Student: The target is the KfrA N-terminal DNA-binding domain-containing protein from Pseudomonas.

Target sequence: MNSNIKGAGLQELYDALLRLVNNKPERVEKGTSISFRTVALEAGKDPSLIRKDREIYAPLIADIEHYAAIQKEKSAKKNGQVTELKARNAQLRNEVERIEELWKAALARELFLLDQIDEYEQRWKKHTNVVDFVPNGSSINH

Starting nanobody binder, numbered sequentially along the chain: EVQLVESGGGVVQPGGSLRLSCVASRILSDDSYMAWYRQTPGNQRDWLATITSGGRATYADSVKGRFTVSRDNAKNTVYLQMNSLRPEDTALYYCRDVDTDYWGQGTLVTVSS

Predicted starting complex, target first:
């Protein structure tokens, strides 16, 4: 017995479409694209159930195509926002890396300067000690 | 392009069990829905079951309670566990990627005493 002529079957397909439009599916995953196949799947039916050559489905097909187009437009707008956010994220990651390289360079200069200061302090100390500790005052020049 | 290869078909006695596998040649995406069909000579393919990317399954009334579909995304594989097999289950069984409409070549299941 062909169950496709039952009014309950067509109503199930419309109810499935509404659930997909509201992104509250019961059988398919959230965010699933609206199509003939996914409406049939959401209704728990053969994905091939909705055929364009069946006049009984013509109003349903028009509604599916309408809401699919709306969903596609919203998705394209959302994808543009995701792309922009990804680009901003990449930019920020590059900036962090640049700042880390500058920090490392600054630390290296600091260590070098500290080493130079220590070297000058040792030379100054050696020069001062030689002059100041000669008992007979021959520090002149000496 | 996805290629699908079914396996696990064979000859089994009525009341027996058989597990079919469908291996995809590419990684199944998070949004790929997979379905099983069967076909007898001279007839159109009959839908049996669909499984979503998240593992939710829907079954045709003719096989509900006897057949179970599952998937292992790590192995790019979908399974059909068939229990309480009957002679009328004899058919060529196909795996289908619903989103891309690619089909496997089928695996033959024969249920006879």
């Amino acid at each position: 017995m062909n169950s496709n002529i039952k009014g309950a079957g067509l109503q199930e397909l419309y109810d499935a479409l509404l659930r997909l439009v509201n992104n509250k599916p019961e059988r398919v995953e959230k965010g699933t694209s609206i199509s003939f196949r996914t409406v049939a799947l959401e209704a728990g039916k053969d994905p091939s159930l909705i055929r364009k050559d069946r006049e009984i489905y013509a109003p349903l097909i028009a509604d599916i195509e309408h809401y699919a187009a709306i969903q596609k437009e919203k998705s394209a707008k959302k994808n543009g926002q995701v792309t922009e956010l990804k680009a901003r994220n990449a930019q920020l990651r590059n900036e962090v890396e640049r700042i880390e390289e500058l920090w490392k360079a600054a630390l290296a200069r600091e260590l070098f300067l500290l080493d130079q200061i220590d070297e000058y302090e040792q030379r100054w100390k050696k020069h001062t000690n030689v002059v100041d500790f000669v008992p007979n005052g021959s520090s002149i020049n000496h | 392009e996805v290629q699908l290869v079914e396996s696990g078909g064979g000859v089994v006695q009525p009341g027996g069990s058989l597990r079919l596998s469908c291996v995809a040649s590419r990684i199944l995406s998070d949004d790929s829905y997979m379905a099983w069909y069967r076909q007898t000579p001279g007839n159109q393919r009959d839908w049996l079951a669909t499984i979503t990317s998240g593992g939710r399954a829907t079954y045709a009334d003719s096989v509900k309670g006897r057949f179970t579909v599952s998937r292992d995304n790590a192995k790019n594989t979908v399974y059909l566990q068939m229990n309480s097999l009957r002679p009328e289950d004899t058919a060529l069984y196909y795996c289908r990627d619903v989103d891309t409409d690619y089909w496997g070549q089928g695996t033959l299941v024969t249920v006879s005493s």

All structures and binding outcomes here are computational predictions, and none comes from an assay.

How would you characterise the impact of T52L on the bound state?

Tutor: It is predicted to be destabilised. In the binder's CDR2 loop, T52 hydrogen-bonds to the target's E29 and rests against it. Leucine has no hydroxyl to offer and meets the target's L41 instead. Hydrogen bonds from binder Y33 to target T32 and from binder R56 to the target's V28 backbone also disappear. The new greasy contact apparently cannot repay these polar losses.

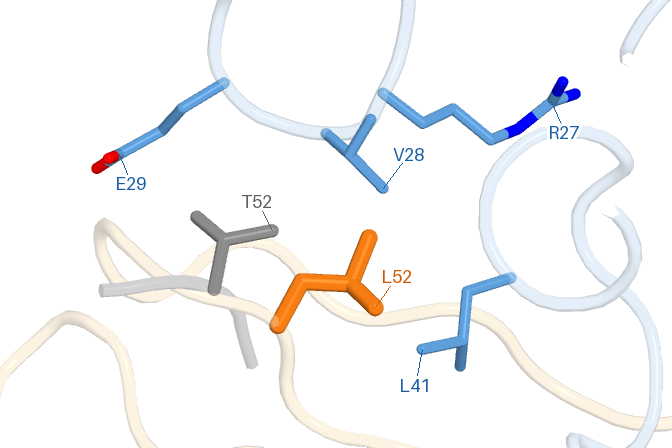
T52L beside target R27, V28, E29 and L41, with the old side chain gray, the new one orange and target residues blue. Throughout, dashed lines are the polar contacts of just the one model drawn; the text follows the consensus of the predictions, so the two can differ.

Student: Does the binder bind the target better with T52S/R96K?

Tutor: No, the prediction is worse. S52 loses hold of target E29, and K96, in CDR3, lacks arginine's hydrogen bond to target S48. Binder Y33 gains contact with target R37 but gives up its bond to T32. Both replacements are conservative, yet either could be responsible.

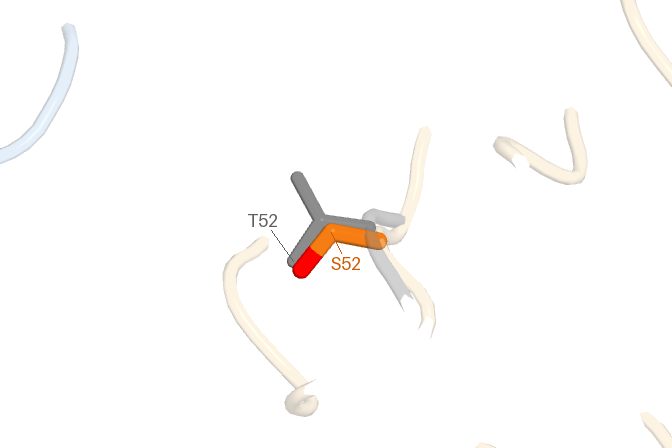
T52S, with the old binder laid onto the new pose and no target residue near enough to draw.

Student: Is binding diminished in the T58L/D101M variant?

Tutor: Yes, in the model it is. CDR2 position 58 trades contact with target G44 for R27 and L41, while CDR3 position 101 has no lasting contact before or after. Binder T52 lets go of E29, and Y33 loses its bond to T32. The larger leucine may disturb its neighbours, but its effect cannot be separated from methionine's.

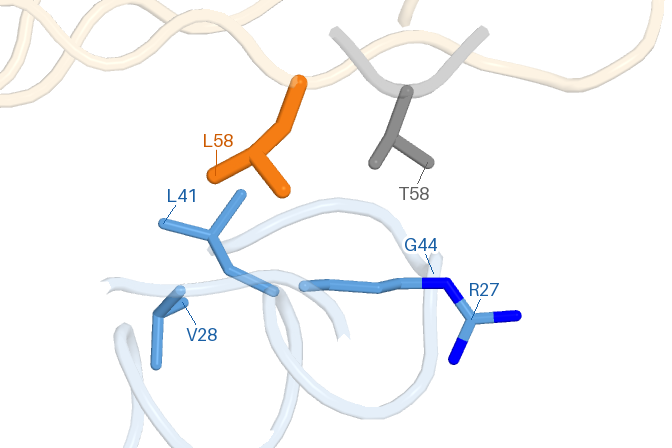
T58L with target R27, V28, L41 and G44.

Student: Can the S53T variant out-bind the running best?

Tutor: No, it is predicted to tie. Either side chain at this CDR2 position only grazes target E29, so the extra methyl group seems to have little to do. S53 stays.

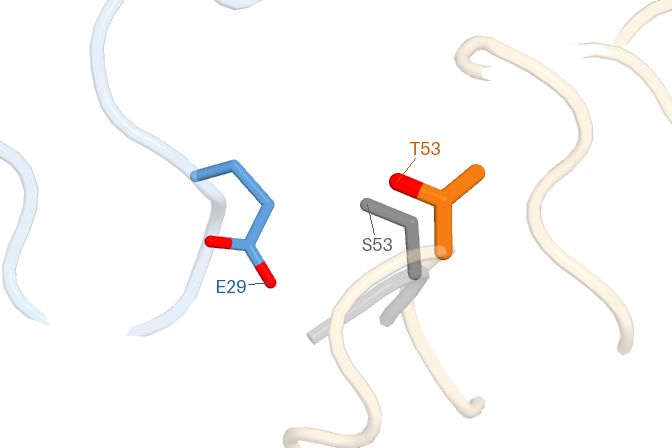
T53 in place of S53, near target E29.

Student: Following T50F, how does the binder compare with the running best?

Tutor: It is predicted to bind better. This CDR2 residue lies against target L41 both before and after. The partner is unchanged, but a broad aromatic ring probably covers the hydrophobic leucine more fully than a small threonine can. The T50F design becomes the running best.

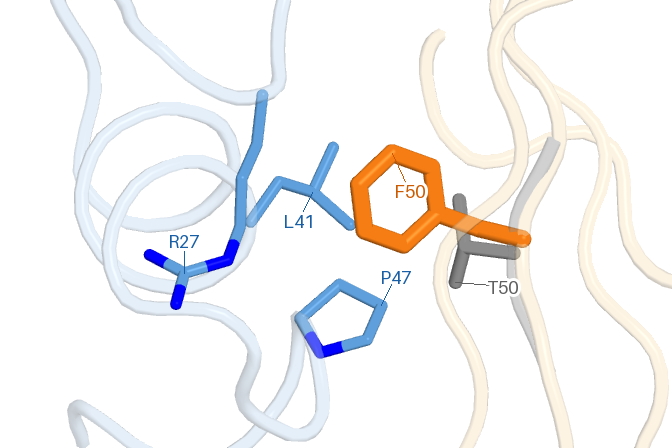
T50F with target R27, L41 and P47.

Student: With T58V, would the binder hold the target more firmly?

Tutor: No, less firmly, according to the prediction. Threonine sits against target G44, whereas valine touches R27 instead. The two have similar shapes, so the hydroxyl may be useful in this arrangement, although no hydrogen bond appears that would confirm it.

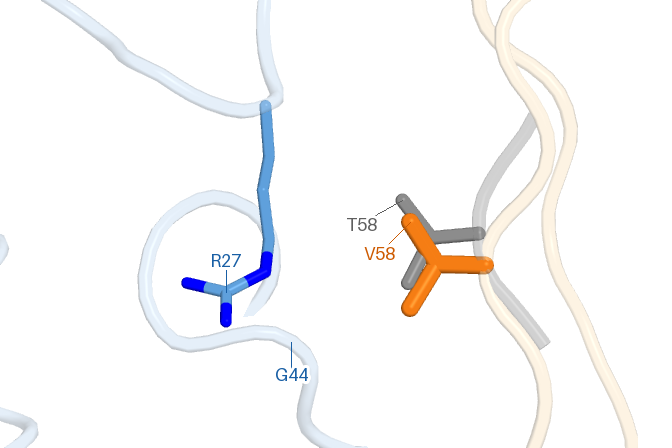
T58V with target R27 and G44.

Student: What does F50D do to the bound state?

Tutor: It is predicted to be greatly destabilised, and no reliable binding arrangement emerges. The ring that covered target L41 gives way to a short, charged side chain. Burying a carboxylate against leucine is costly, which plausibly explains the result.

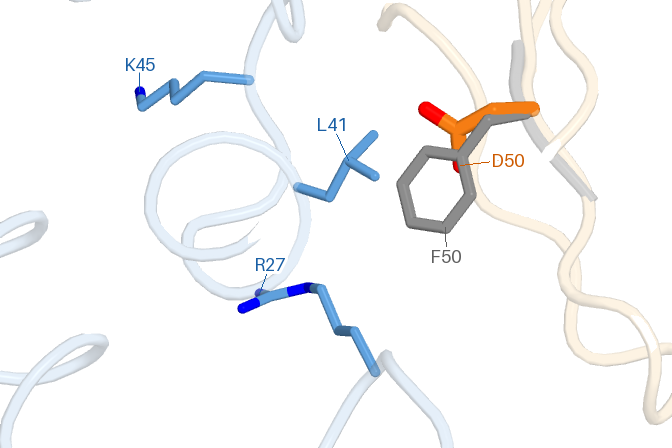
F50D laid onto the earlier design's pose, with target R27, L41 and K45.

Student: Is binding any better with F50Q/T58W?

Tutor: No, it is computed to be far worse, with no trustworthy placement on the target. Polar glutamine replaces the ring against target L41, and bulky tryptophan replaces the threonine beside G44. Lost hydrophobic contact and crowding are both possible causes.

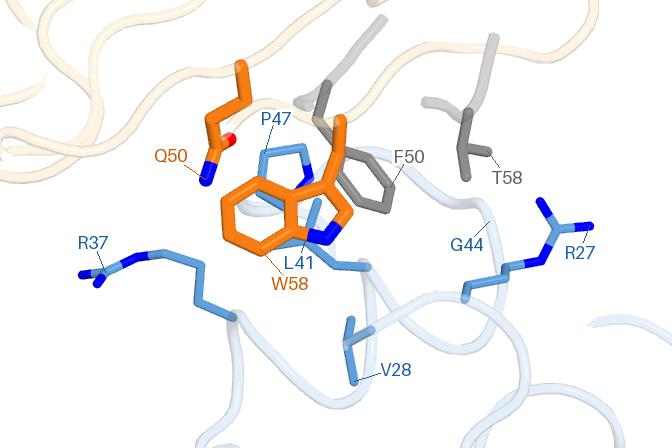
F50Q/T58W with target R27, V28, R37, L41, G44 and P47.

Student: Does D101L diminish binding?

Tutor: Yes, predicted binding falls sharply, and the complex cannot be modelled with confidence. In the running best, D101 only brushes target R37, so the contacts do not explain a loss this large. Its negative charge might complement the arginine or support CDR3's shape, though the earlier variant containing M101 suffered less.

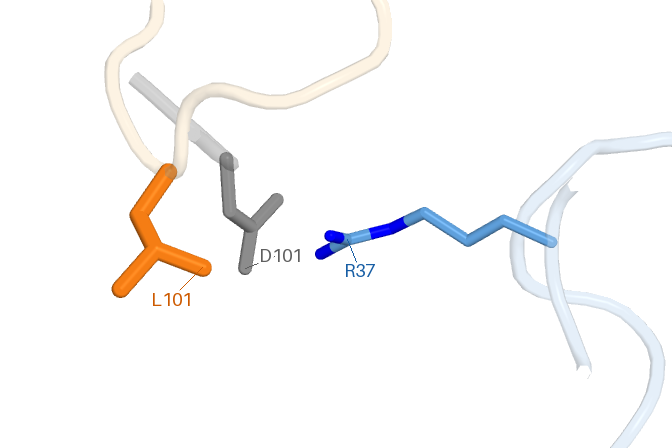
D101L near target R37.

Student: Can F50P/G54P out-bind the running best?

Tutor: No, it is predicted to fall far short, without a dependable pose. The ring on target L41 is gone, and so is the glycine whose backbone hydrogen-bonded to target E29. Proline restricts the backbone and has no amide hydrogen to donate, so either replacement could upset CDR2.

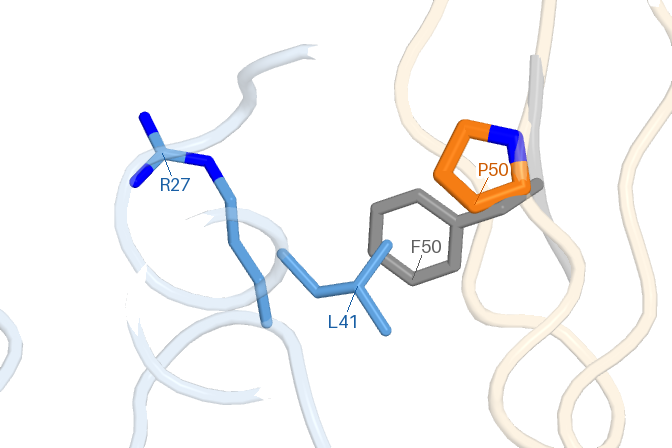
F50P laid onto the earlier design's pose, with target R27 and L41.

Student: How does the T52P variant compare?

Tutor: Its predicted binding is worse. Proline makes none of threonine's contacts with target E29, and the binder shifts. Its Y33 loses target V28 and E29, while its W47 gains L41 and its F50 gains R37 and P47. Here the new packing seems too little to replace the hold on E29.

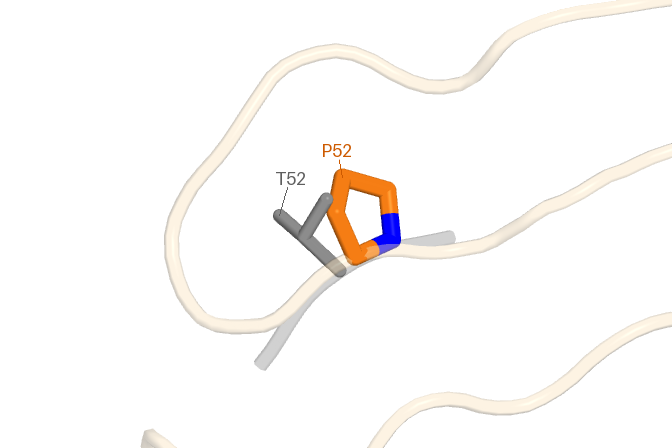
T52P, with the old binder laid onto the new pose and no target residue within drawing range.

Student: Would D99S give a firmer hold?

Tutor: No, the expected hold is about as firm as before. Aspartate and serine at this CDR3 position both just skim target R37, and binder D101 now settles against that arginine. The charge at 99 appears dispensable in this pose. D99 is kept.

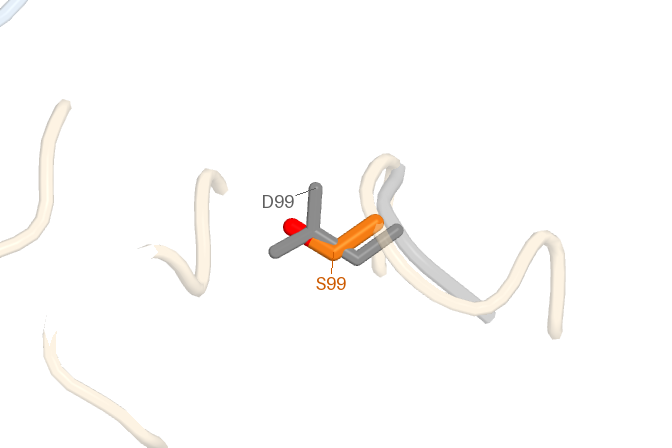
D99S, with no target residue close enough to show.

Student: How does T52S/T58S affect the bound state?

Tutor: The model has it destabilised. This time S52 keeps the hydrogen bond and packing with target E29, but S58 leaves G44 and hardly reaches R27. Binder F50 picks up target R27, and binder R56 gains contact with E29 as Y33 loses it. Each replacement removes a methyl group, perhaps loosening the fit. Preserving the bond to E29 is evidently not enough.

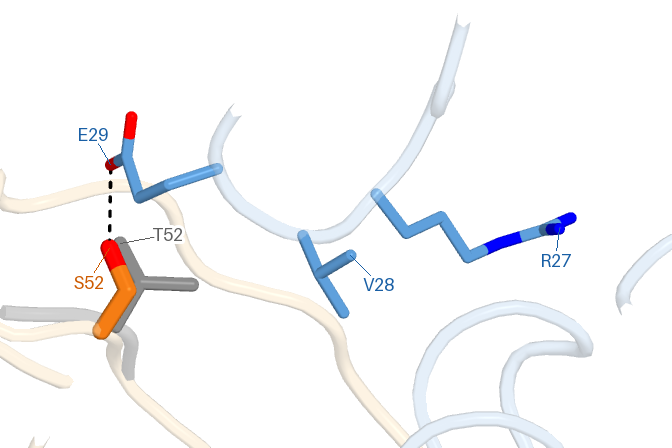
T52S with target R27, V28 and E29.

Student: Does the binder bind better with Y33D?

Tutor: Yes, it is predicted to. In CDR1, Y33 touches target V28, E29 and L41 and hydrogen-bonds to T32 and the E29 backbone. Aspartate exchanges all that for a salt bridge with target R37. The binder shifts: its T52 and G54 release E29, its W47 gains L41, and its F50 gains R37 and P47.

T52P gained the same packing but fared worse, which suggests that the salt bridge helps make this shift worthwhile. Y33D joins T50F in the running best.

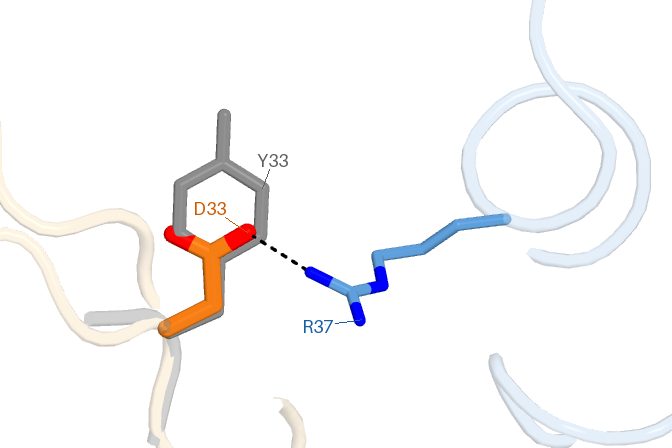
Y33D with target R37, the old binder laid onto the new pose.

Student: Is binding diminished by T52D/T58V?

Tutor: No, it is predicted to be enhanced, and both replacements are carried forward. Position 52 now has no stable target contact as either threonine or aspartate, so there is no bond to E29 left to lose. In the shifted pose, T58 touches target R27 and L41, while valine touches only L41, a suitable hydrophobic partner. T58V alone was unfavourable in the earlier pose, so context may matter, but neither replacement can be credited separately.

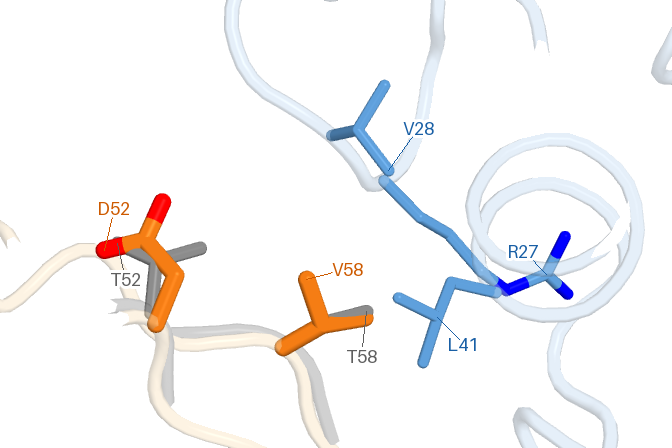
T52D/T58V with target R27, V28 and L41.

Student: Which design is best overall?

Tutor: The one carrying Y33D/T50F/T52D/T58V. It is predicted to bind far better than the start, with moderate confidence in the modelled interface.

Its sequence: EVQLVESGGGVVQPGGSLRLSCVASRILSDDSDMAWYRQTPGNQRDWLAFIDSGGRAVYADSVKGRFTVSRDNAKNTVYLQMNSLRPEDTALYYCRDVDTDYWGQGTLVTVSS

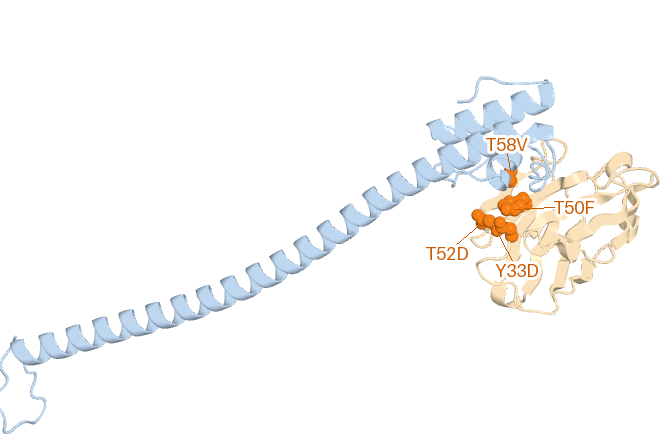
The whole final complex, with the target pale blue, the binder pale orange and side chains that differ from the start as orange spheres.

Student: What does this target want from a binder?

Tutor: The predictions favor hydrophobic cover for the target's helical L41 and neighbouring loop residue P47. Binder F50 and framework W47 touch both, and V58 adds to the cover on L41.

Around that patch, they favor complementary charges. The target's helical R37 forms salt bridges with binder D33 and D99, with F50 and V98 packed against it, and target R27 pairs with binder D61. Target D46 takes a salt bridge from binder R96 and a hydrogen bond from binder Y37, and R96 also bonds to target S48. Several of these contacts are never tested individually.

The predictions argue against trading the binder's aromatic ring at 50 for aspartate, and against leucine at 101. Variants with glutamine or proline at 50, proline at 54 or tryptophan at 58 also fare very poorly, though only as paired replacements. Positions 52 and 58 seem to depend on the pose: threonine is favored at both while CDR2 holds target E29, and aspartate with valine once D33 engages R37.